Design review of a minibinder against Agrococcus ribonuclease P protein

The starting design is an 87-residue minibinder that lies mainly with its third helix against the target, the ribonuclease P protein component from Agrococcus. All structures here are model-generated, and the effects on binding are predicted from those interfaces, not measured.

Target sequence: MLAKANRIVRGDDFRRIVRTGRRAGGQLAVVHRAEPEAAVARFGFIVSKQVGNAVIRNRVKRRLSEIVRAELPGIETADIVIRALPAAGTADFATLRAGIAPLLVRRS

Starting design: SKEEERELKREFERTIKEALRFAKENPGDPAAKEELRRMAKRLNRIMSKGPRLFSPDEIGSVLDLRDFLKANFPGFDLSAFSFFIND

Computed backbone of the complex, before any changes:
Amino acid sequence: MLAKANRIVRGDDFRRIVRTGRRAGGQLAVVHRAEPEAAVARFGFIVSKQVGNAVIRNRVKRRLSEIVRAELPGIETADIVIRALPAAGTADFATLRAGIAPLLVRRS
Amino acid sequence: SKEEERELKREFERTIKEALRFAKENPGDPAAKEELRRMAKRLNRIMSKGPRLFSPDEIGSVLDLRDFLKANFPGFDLSAFSFFIND
């Protein structure tokens, strides 16, 4: 489970990060990275209806949170929003992690 | 007010659903671009009236529309999404 300090929950933060952040994309997700407003990296997740039904969307969100927690030591402090793409709904965990992790640790 | 916020949410839901459907039904159609531009501007105005009102999932559906239009309507004026495009 991702610690509370590492979570983005406010809609204003989601909007700012999506609007002003640098984008990096792959087949499974688009990552938005903005300047940090906290001393630690923070993460928000967007999993829209095009990814799947509620069961699938909840599973994808949980998996993204697990991936972020596992990769956290290698992620520079930033405000990050991860937007899942439809392929994330059908990918297995290993495929999802392989597709997302490089986007999280990349400095561009 | 709560009633005003509910109306904004309903207007948003109707507009985003129609825009996605219309875009998918008319891929690349030059005649459809102007109507889609108007719909995108409407979404922008709705979200601007209640910027704290919209969830990550609702934000995601607007981003889905923008990405679809960018990929399938050459030269689509993305400034209609100014709420989410550099300002």
């Amino acid at each position: 489970m991702l610690a509370k300090a590492n979570r983005i929950v406010r809609g204003d933060d989601f909007r700012r990060i999506v609007r002003t952040g640098r984008r990096a994309g792959g087949q499974l997700a688009v990552v938005h990275r903005a300047e940090p407003e906290a001393a630690v990296a923070r993460f928000g997740f967007i999993v829209s209806k095009q990814v799947g039904n509620a069961v699938i969307r909840n599973r994808v969100k949980r998996r993204l949170s697990e991936i972020v927690r596992a990769e956290l030591p290698g992620i520079e402090t930033a405000d990050i929003v991860i937007r899942a793409l439809p392929a994330a709904g059908t990918a297995d965990f290993a495929t999802l992690r392989a597709g997302i992790a490089p986007l999280l640790v990349r400095r561009s | 007010s709560k009633e005003e916020e509910r109306e904004l949410k309903r207007e948003f839901e109707r507009t985003i659903k129609e825009a996605l459907r219309f875009a998918k039904e008319n891929p690349g159609d030059p005649a459809a671009k102007e109507e889609l531009r108007r719909m995108a501007k409407r979404l922008n105005r709705i979200m601007s009236k209640g910027p704290r009102l919209f969830s990550p999932d609702e934000i995601g559906s607007v981003l889905d529309l923008r990405d679809f239009l960018k990929a399938n309507f050459p030269g689509f004026d993305l400034s209609a999404f100014s709420f989410f495009i550099n300002d």

Along helix 3, binder P56 rests on target F14, and binder L63 on target V18 and R83. Binder D64 hydrogen-bonds to target S48 and Q50 and forms a salt bridge with target R83. Binder D67 pairs with target R23 and R83, while binder R66 sits close to the like-charged target R23. In the preceding loop, binder R52 pairs with target D12 near target R10. From helix 4, binder F83 and F84 lie against target R15 and V18, respectively. Each step is made on, and compared with, the best design so far, called the reference.

Step 1. With R52F in place, the binder is predicted to fall far short of the reference. Binder R52 has a salt bridge to target D12 and lies near target R10, whereas the variant cannot be placed reliably. An aromatic ring may be ill suited to such charged surroundings. The starting design remains the reference.

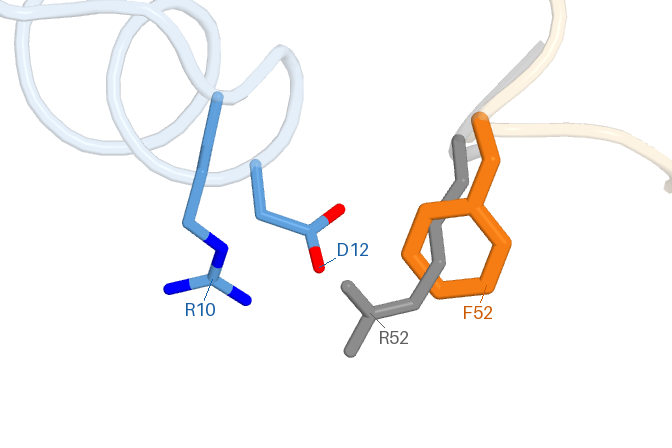
R52F near target R10 and D12, overlaid on the earlier pose, with the old side chain gray, the new one orange and target residues blue. Only one of the repeated predictions is pictured each time, with dashes for its possible hydrogen bonds; some don't hold up in repeat predictions, and the text doesn't count them.

Step 2. After P51H and R52H, predicted binding deteriorates sharply. In the reference, binder P51 grazes target R15 beside the salt bridge to target D12; the variant has no dependable pose. Freeing the loop from proline or adding rings among the charges could be responsible. Neither substitution is kept.

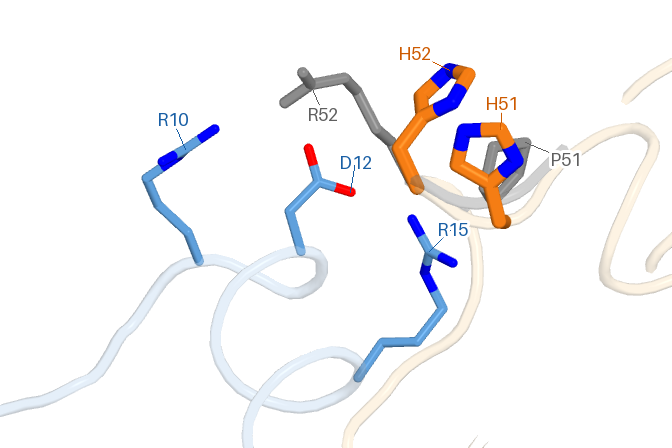
P51H and R52H, overlaid on the earlier pose, with target R10, D12 and R15.

Step 3. The bottom line on K70A is improved predicted binding. Neither lysine nor alanine at this helix 3 position holds a lasting contact with the target, though binder R52 no longer sits close to target R10. Shedding a positive charge may help against an arginine-rich surface, but direct contacts do not explain the gain. K70A is carried forward.

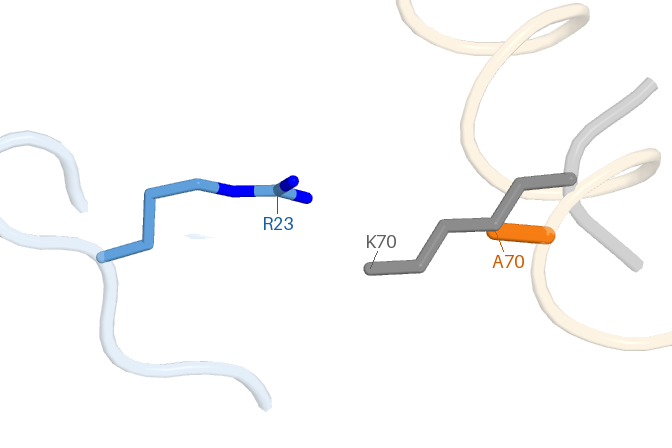
K70A with target R23.

Step 4. The variant with L20F and I59M is expected to bind better. In helix 1, binder F20 rests on target Q50 as leucine does. In helix 3, binder M59 keeps isoleucine's contact with target R15 and also reaches target F14, while binder N86 comes away from target R19. The longer, flexible methionine may fit this patch better, although this step cannot separate the substitutions. Both enter the reference.

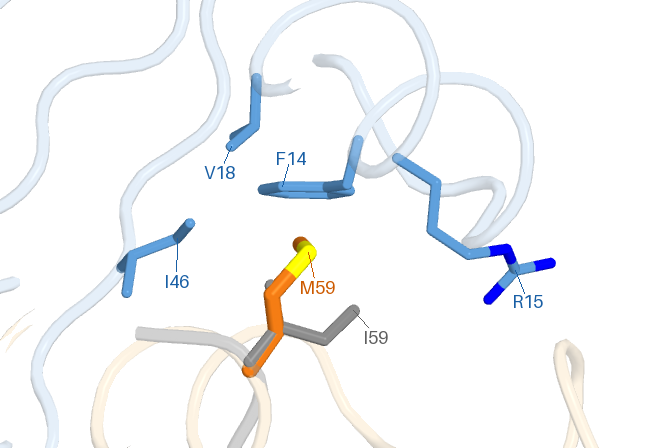
I59M with target F14, R15, V18 and I46.

Step 5. Introduce D57A and S61A, and the result is a steep decline in computed binding. In the reference, binder D57 lies against target V47, hydrogen-bonds to its backbone and pairs with target K61, while binder S61 hydrogen-bonds to target Q50. The alanines only brush the target's V47–S48 loop. Losing these polar anchors on helix 3 is the likely cost, and the reference stands.

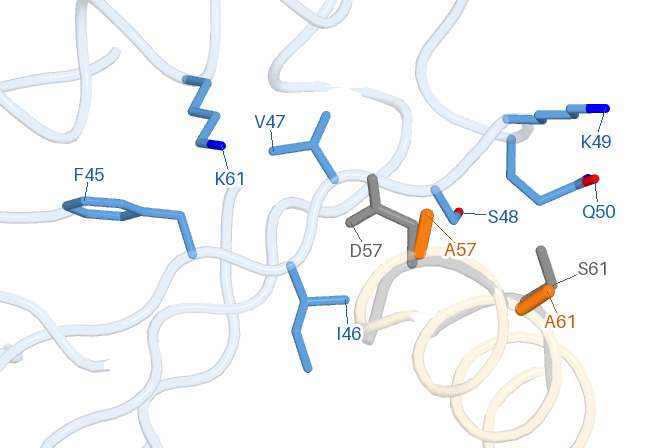
D57A and S61A with target V47, S48, Q50 and K61.

Step 6. Modeling suggests that with G60L and S61F the binder loses much of its affinity. Binder G60 sits lightly against target I46, S48 and R83, and binder S61 bonds to target Q50. No trustworthy pose emerges for the variant, perhaps because helix 3 runs too close to the target here to admit large side chains. Both are dropped.

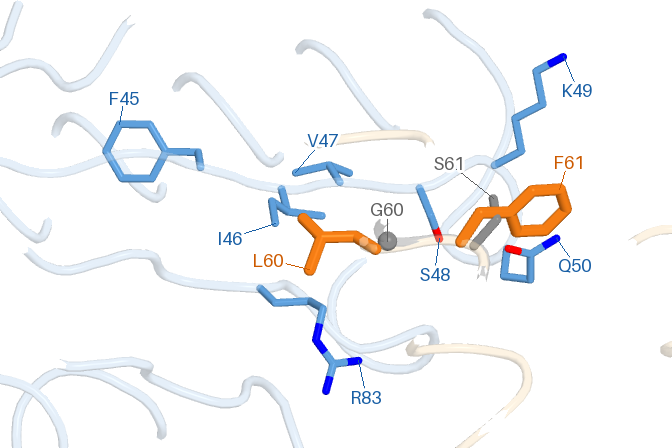
G60L and S61F, overlaid on the earlier pose, with target I46, S48, Q50 and R83.

Step 7. With S61A and D67Q in place, the modelled binder underperforms the reference. Binder A61 cannot make serine's hydrogen bond to target Q50. Binder Q67 still reaches target R83, but through a hydrogen bond instead of a salt bridge. Either loss could outweigh the relief of binder R66 no longer lying near target R83. The reference is unchanged.

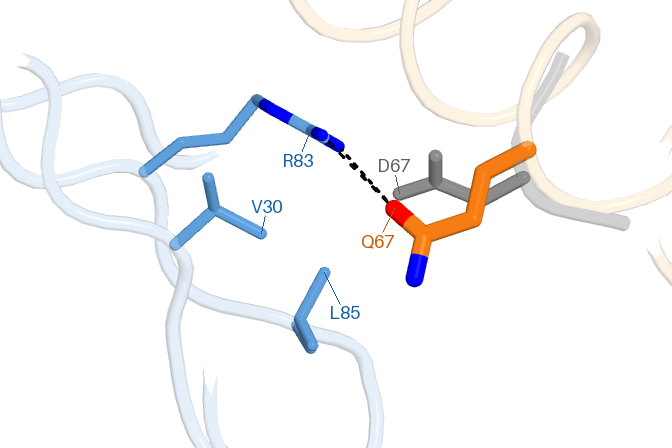
D67Q with target V30, R83 and L85.

Step 8. Predicted binding after I85P remains comparable. Binder I85, in the tail, leans on target R19; proline hardly reaches it, while binder F84 gains a contact with target V18. These shifts may offset each other, or the tail contact may matter little. The reference keeps I85.

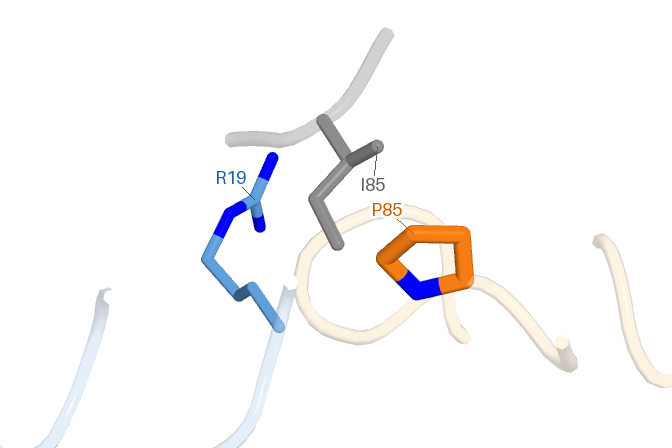
I85P with target R19, the old binder overlaid on the new pose.

Step 9. For L63K with F84W, the bottom line is far poorer predicted binding. Binder L63 nestles against target V18 and R83, while binder F84 only skims target R19. The variant's placement is uncertain. A lysine between a nonpolar valine and a positive arginine is a plausible cause, though the bulky tryptophan may contribute. Neither is kept.

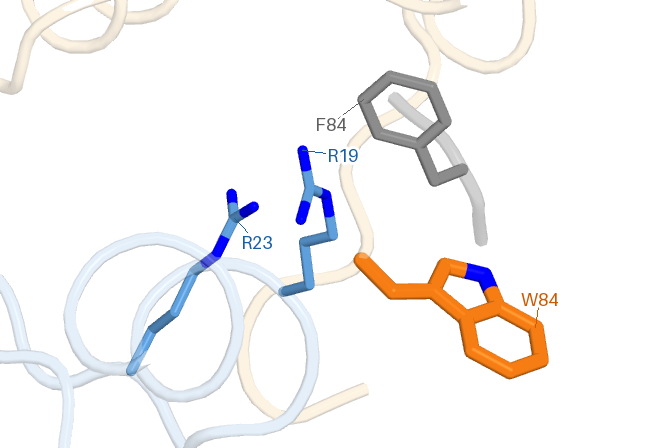
F84W, overlaid on the earlier pose, with target R19 and R23.

Step 10. The variant with F20N and I85V is expected to bind about equally well. Binder N20 gives up the ring's contact with target Q50, and the shorter binder V85 scarcely meets target R19. Meanwhile, binder D64 gains a hydrogen bond to target Q50. Both lost packing contacts therefore look dispensable, and the reference stays.

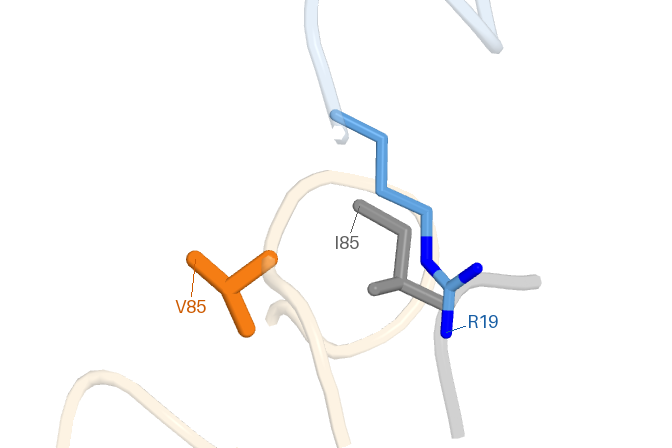
I85V with target R19, the old binder overlaid on the new pose.

Step 11. Introduce F20L, and computed binding shows no real shift. The restored leucine lies on target Q50 as phenylalanine does, and binder N86 picks up packing and a hydrogen bond to the backbone of target R19. Since this reverses half of step 4 without evident cost, I59M probably accounts for that gain. The reference retains F20.

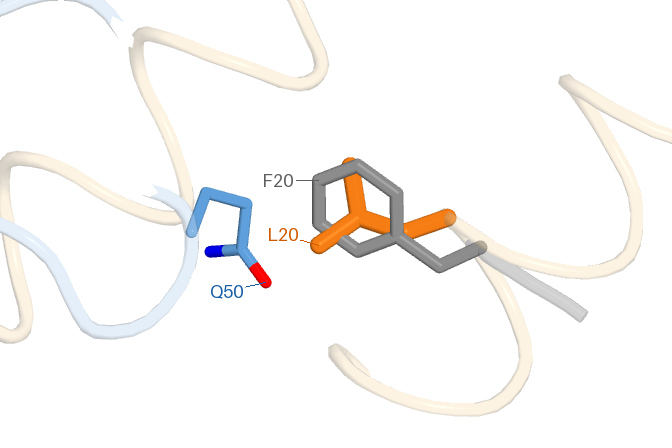
F20L with target Q50.

Step 12. Modeling suggests that P56K with D57N costs the binder a great deal of affinity. Binder K56 keeps proline's contacts with target F14 and I46 but brings a positive charge near target K61. Binder N57 still hydrogen-bonds to the backbone of target V47, yet loses the packing there and the salt bridge to target K61. Replacing attraction with repulsion at that lysine is the likely problem. Both are discarded.

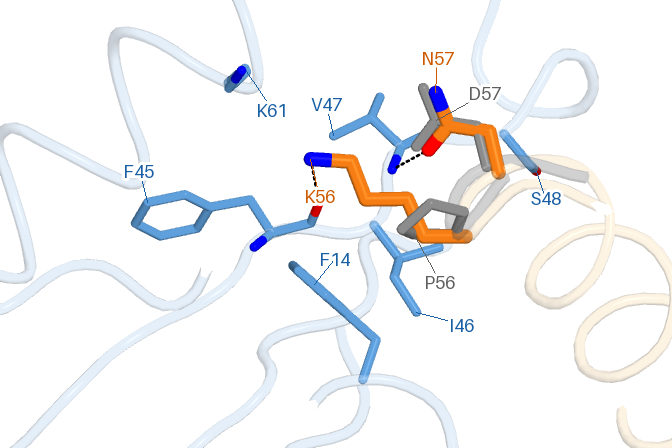
P56K and D57N with target F14, I46, V47 and K61.

Step 13. With P51A and D64P in place, the binder is predicted to trail the reference badly. The backbone of binder P51 hydrogen-bonds to target R15, and binder D64 engages target S48, Q50 and R83; the variant finds no convincing pose. Proline lacks the amide hydrogen a helix needs and may distort helix 3, though the loop substitution could also hurt. The reference holds.

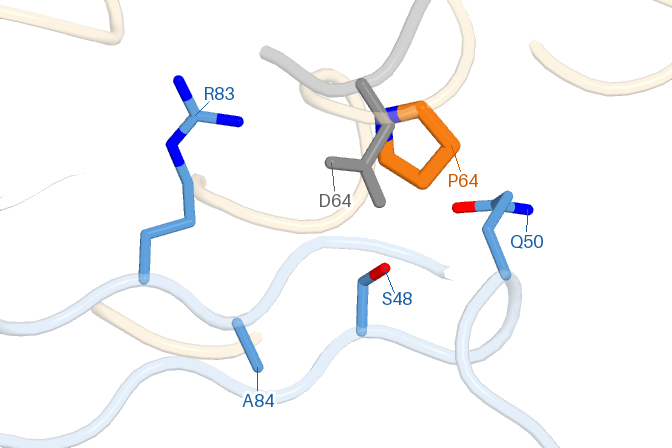
D64P, overlaid on the earlier pose, with target S48, Q50 and R83.

Step 14. After G60N and F83Q, modelled binding deteriorates greatly. Binder G60 lies just against target I46, S48 and R83, and the backbone of binder F83 bonds to target R19. The variant's contacts cannot be read with confidence. Crowding at position 60 would agree with step 6, but removing an aromatic ring might also unsettle helix 4. Neither is adopted.

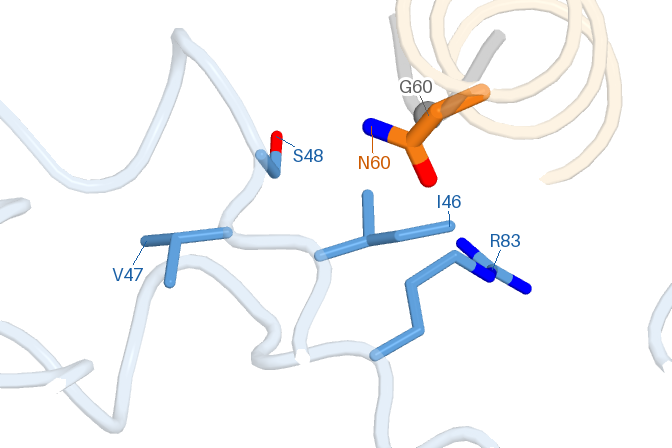
G60N with target I46, V47, S48 and R83.

Step 15. The verdict on S61R with F83Y is much poorer predicted binding. Binder R61 exchanges serine's hydrogen bond to target Q50 for contact with the like-charged target K49, and binder D57 loses its hold on target V47. Binder Y83 packs and hydrogen-bonds with target R15 instead of bonding to target R19, whose backbone now pairs with that of binder N86. The disruption along helix 3 may outweigh these new contacts. Both are dropped.

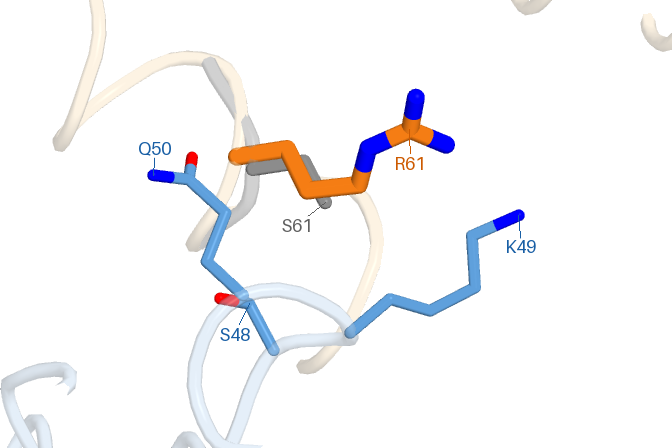
S61R with target S48, K49 and Q50.

Step 16. The variant with D57K and L63Y is expected to bind far worse. It has no reliable pose, but the reference suggests two reasons. Lysine reverses the charge that pairs with target K61, and tyrosine may be too large for leucine's place against target V18 and R83. The reference stands.

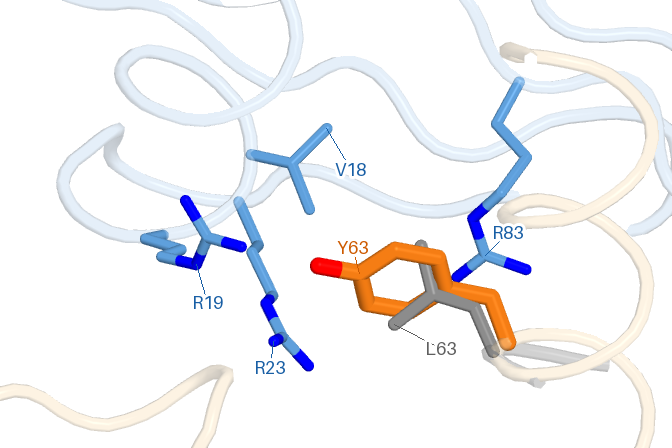
L63Y, overlaid on the earlier pose, with target V18, R19, R23 and R83.

Step 17. Introduce R52E and D64E, and computed binding improves. Binder E52 escapes arginine's repulsion with target R15 but turns the salt bridge with target D12 into a like-charge pairing. Binder E64 stays against target Q50 and reaches target P86, giving up aspartate's bonds to target S48 and R83. Binder N86 gains a hydrogen bond to the backbone of target R19. These contacts do not readily explain the gain; a more negative binder may simply suit this basic surface. Both are carried forward.

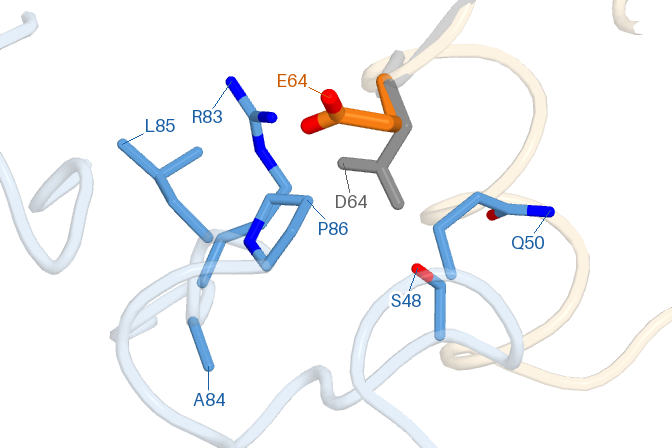
D64E with target S48, Q50, R83 and P86.

Step 18. Modeling suggests that D67L with N86E brings a large loss of affinity. Binder D67 pairs with target R83, whereas leucine finds no stable partner. Binder E86 trades a hydrogen bond to the backbone of target R19 for a salt bridge with its side chain, and binder F83 loses its own bond to that arginine. The new pairing apparently cannot cover the losses. Neither is kept.

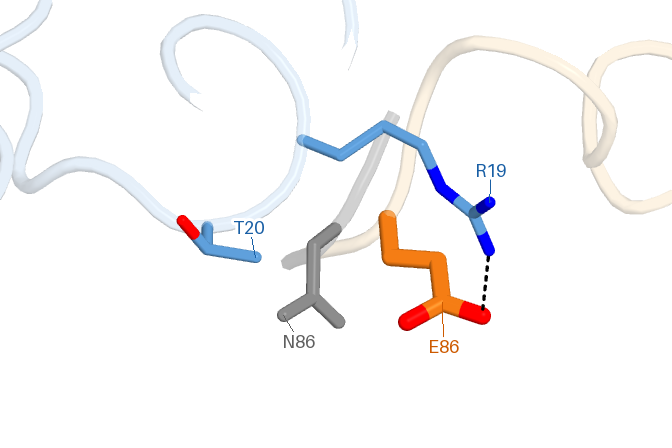
N86E with target R19 and T20.

Step 19. With E13Q and D67E in place, the binder is predicted to perform far below the reference. In helix 1, binder E13 forms a salt bridge with target K49, which glutamine only grazes. Binder E67 preserves the salt bridge to target R83, while binder N86 loses its bond to target R19. The missing charge may be responsible, or the longer acid may shift the fit. The reference is unchanged.

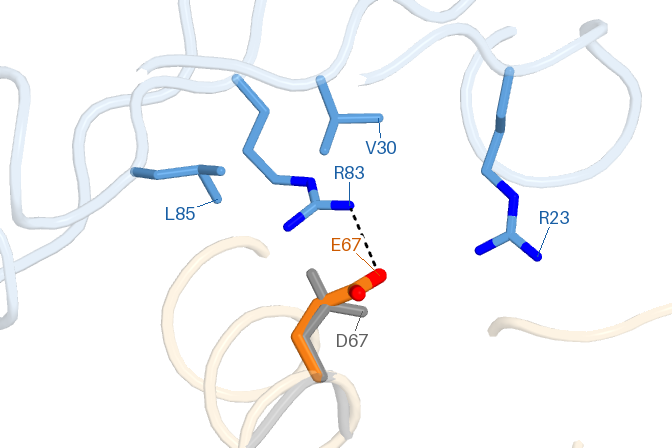
D67E with target R23, V30, R83 and L85.

The best design overall comes from step 17 and carries L20F, R52E, I59M, D64E and K70A. It is predicted to bind far better than the start, with a confidently modelled interface.

Final design: SKEEERELKREFERTIKEAFRFAKENPGDPAAKEELRRMAKRLNRIMSKGPELFSPDEMGSVLELRDFLAANFPGFDLSAFSFFIND

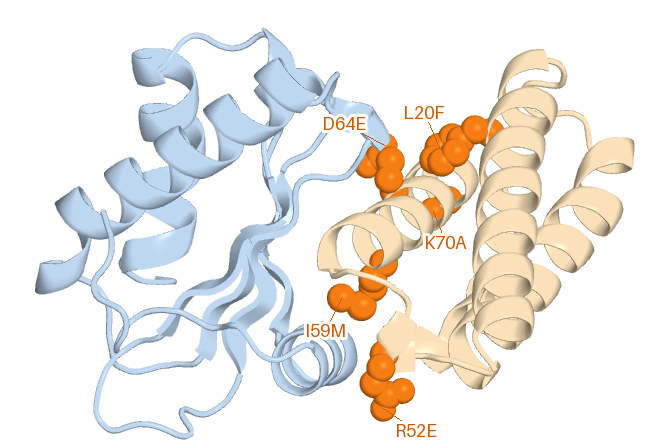
The final complex, with the target pale blue, the binder pale orange and the side chains that differ from the start as orange spheres.

The predictions favor an acidic binder whose third helix lies close to the target. Binder D57 pairs with target K61 and holds the backbone of target V47, binder D67 pairs with target R83, and binder E13 reaches from helix 1 to target K49. Every variant that removes one of these acids fares worse, although each also carries a second substitution. Alanine at binder position 70 is favored over lysine, as are glutamates at 52 and 64, taken together, over the starting residues.

The favored nonpolar contacts come from binder P56, M59 and L63, which cover target F14, R15, V18 and I46, with methionine the best-supported packing gain. Next to them, small residues seem to fit best: glycine at binder position 60 and a hydrogen-bonding serine at 61. Binder positions 20 and 85 tolerate the changes tried. The predictions argue, mostly from paired substitutions, against positive charges at binder positions 56, 57, 61 and 63, added bulk at 60, 61 and 63, aromatic rings at 52, and proline in the middle of helix 3.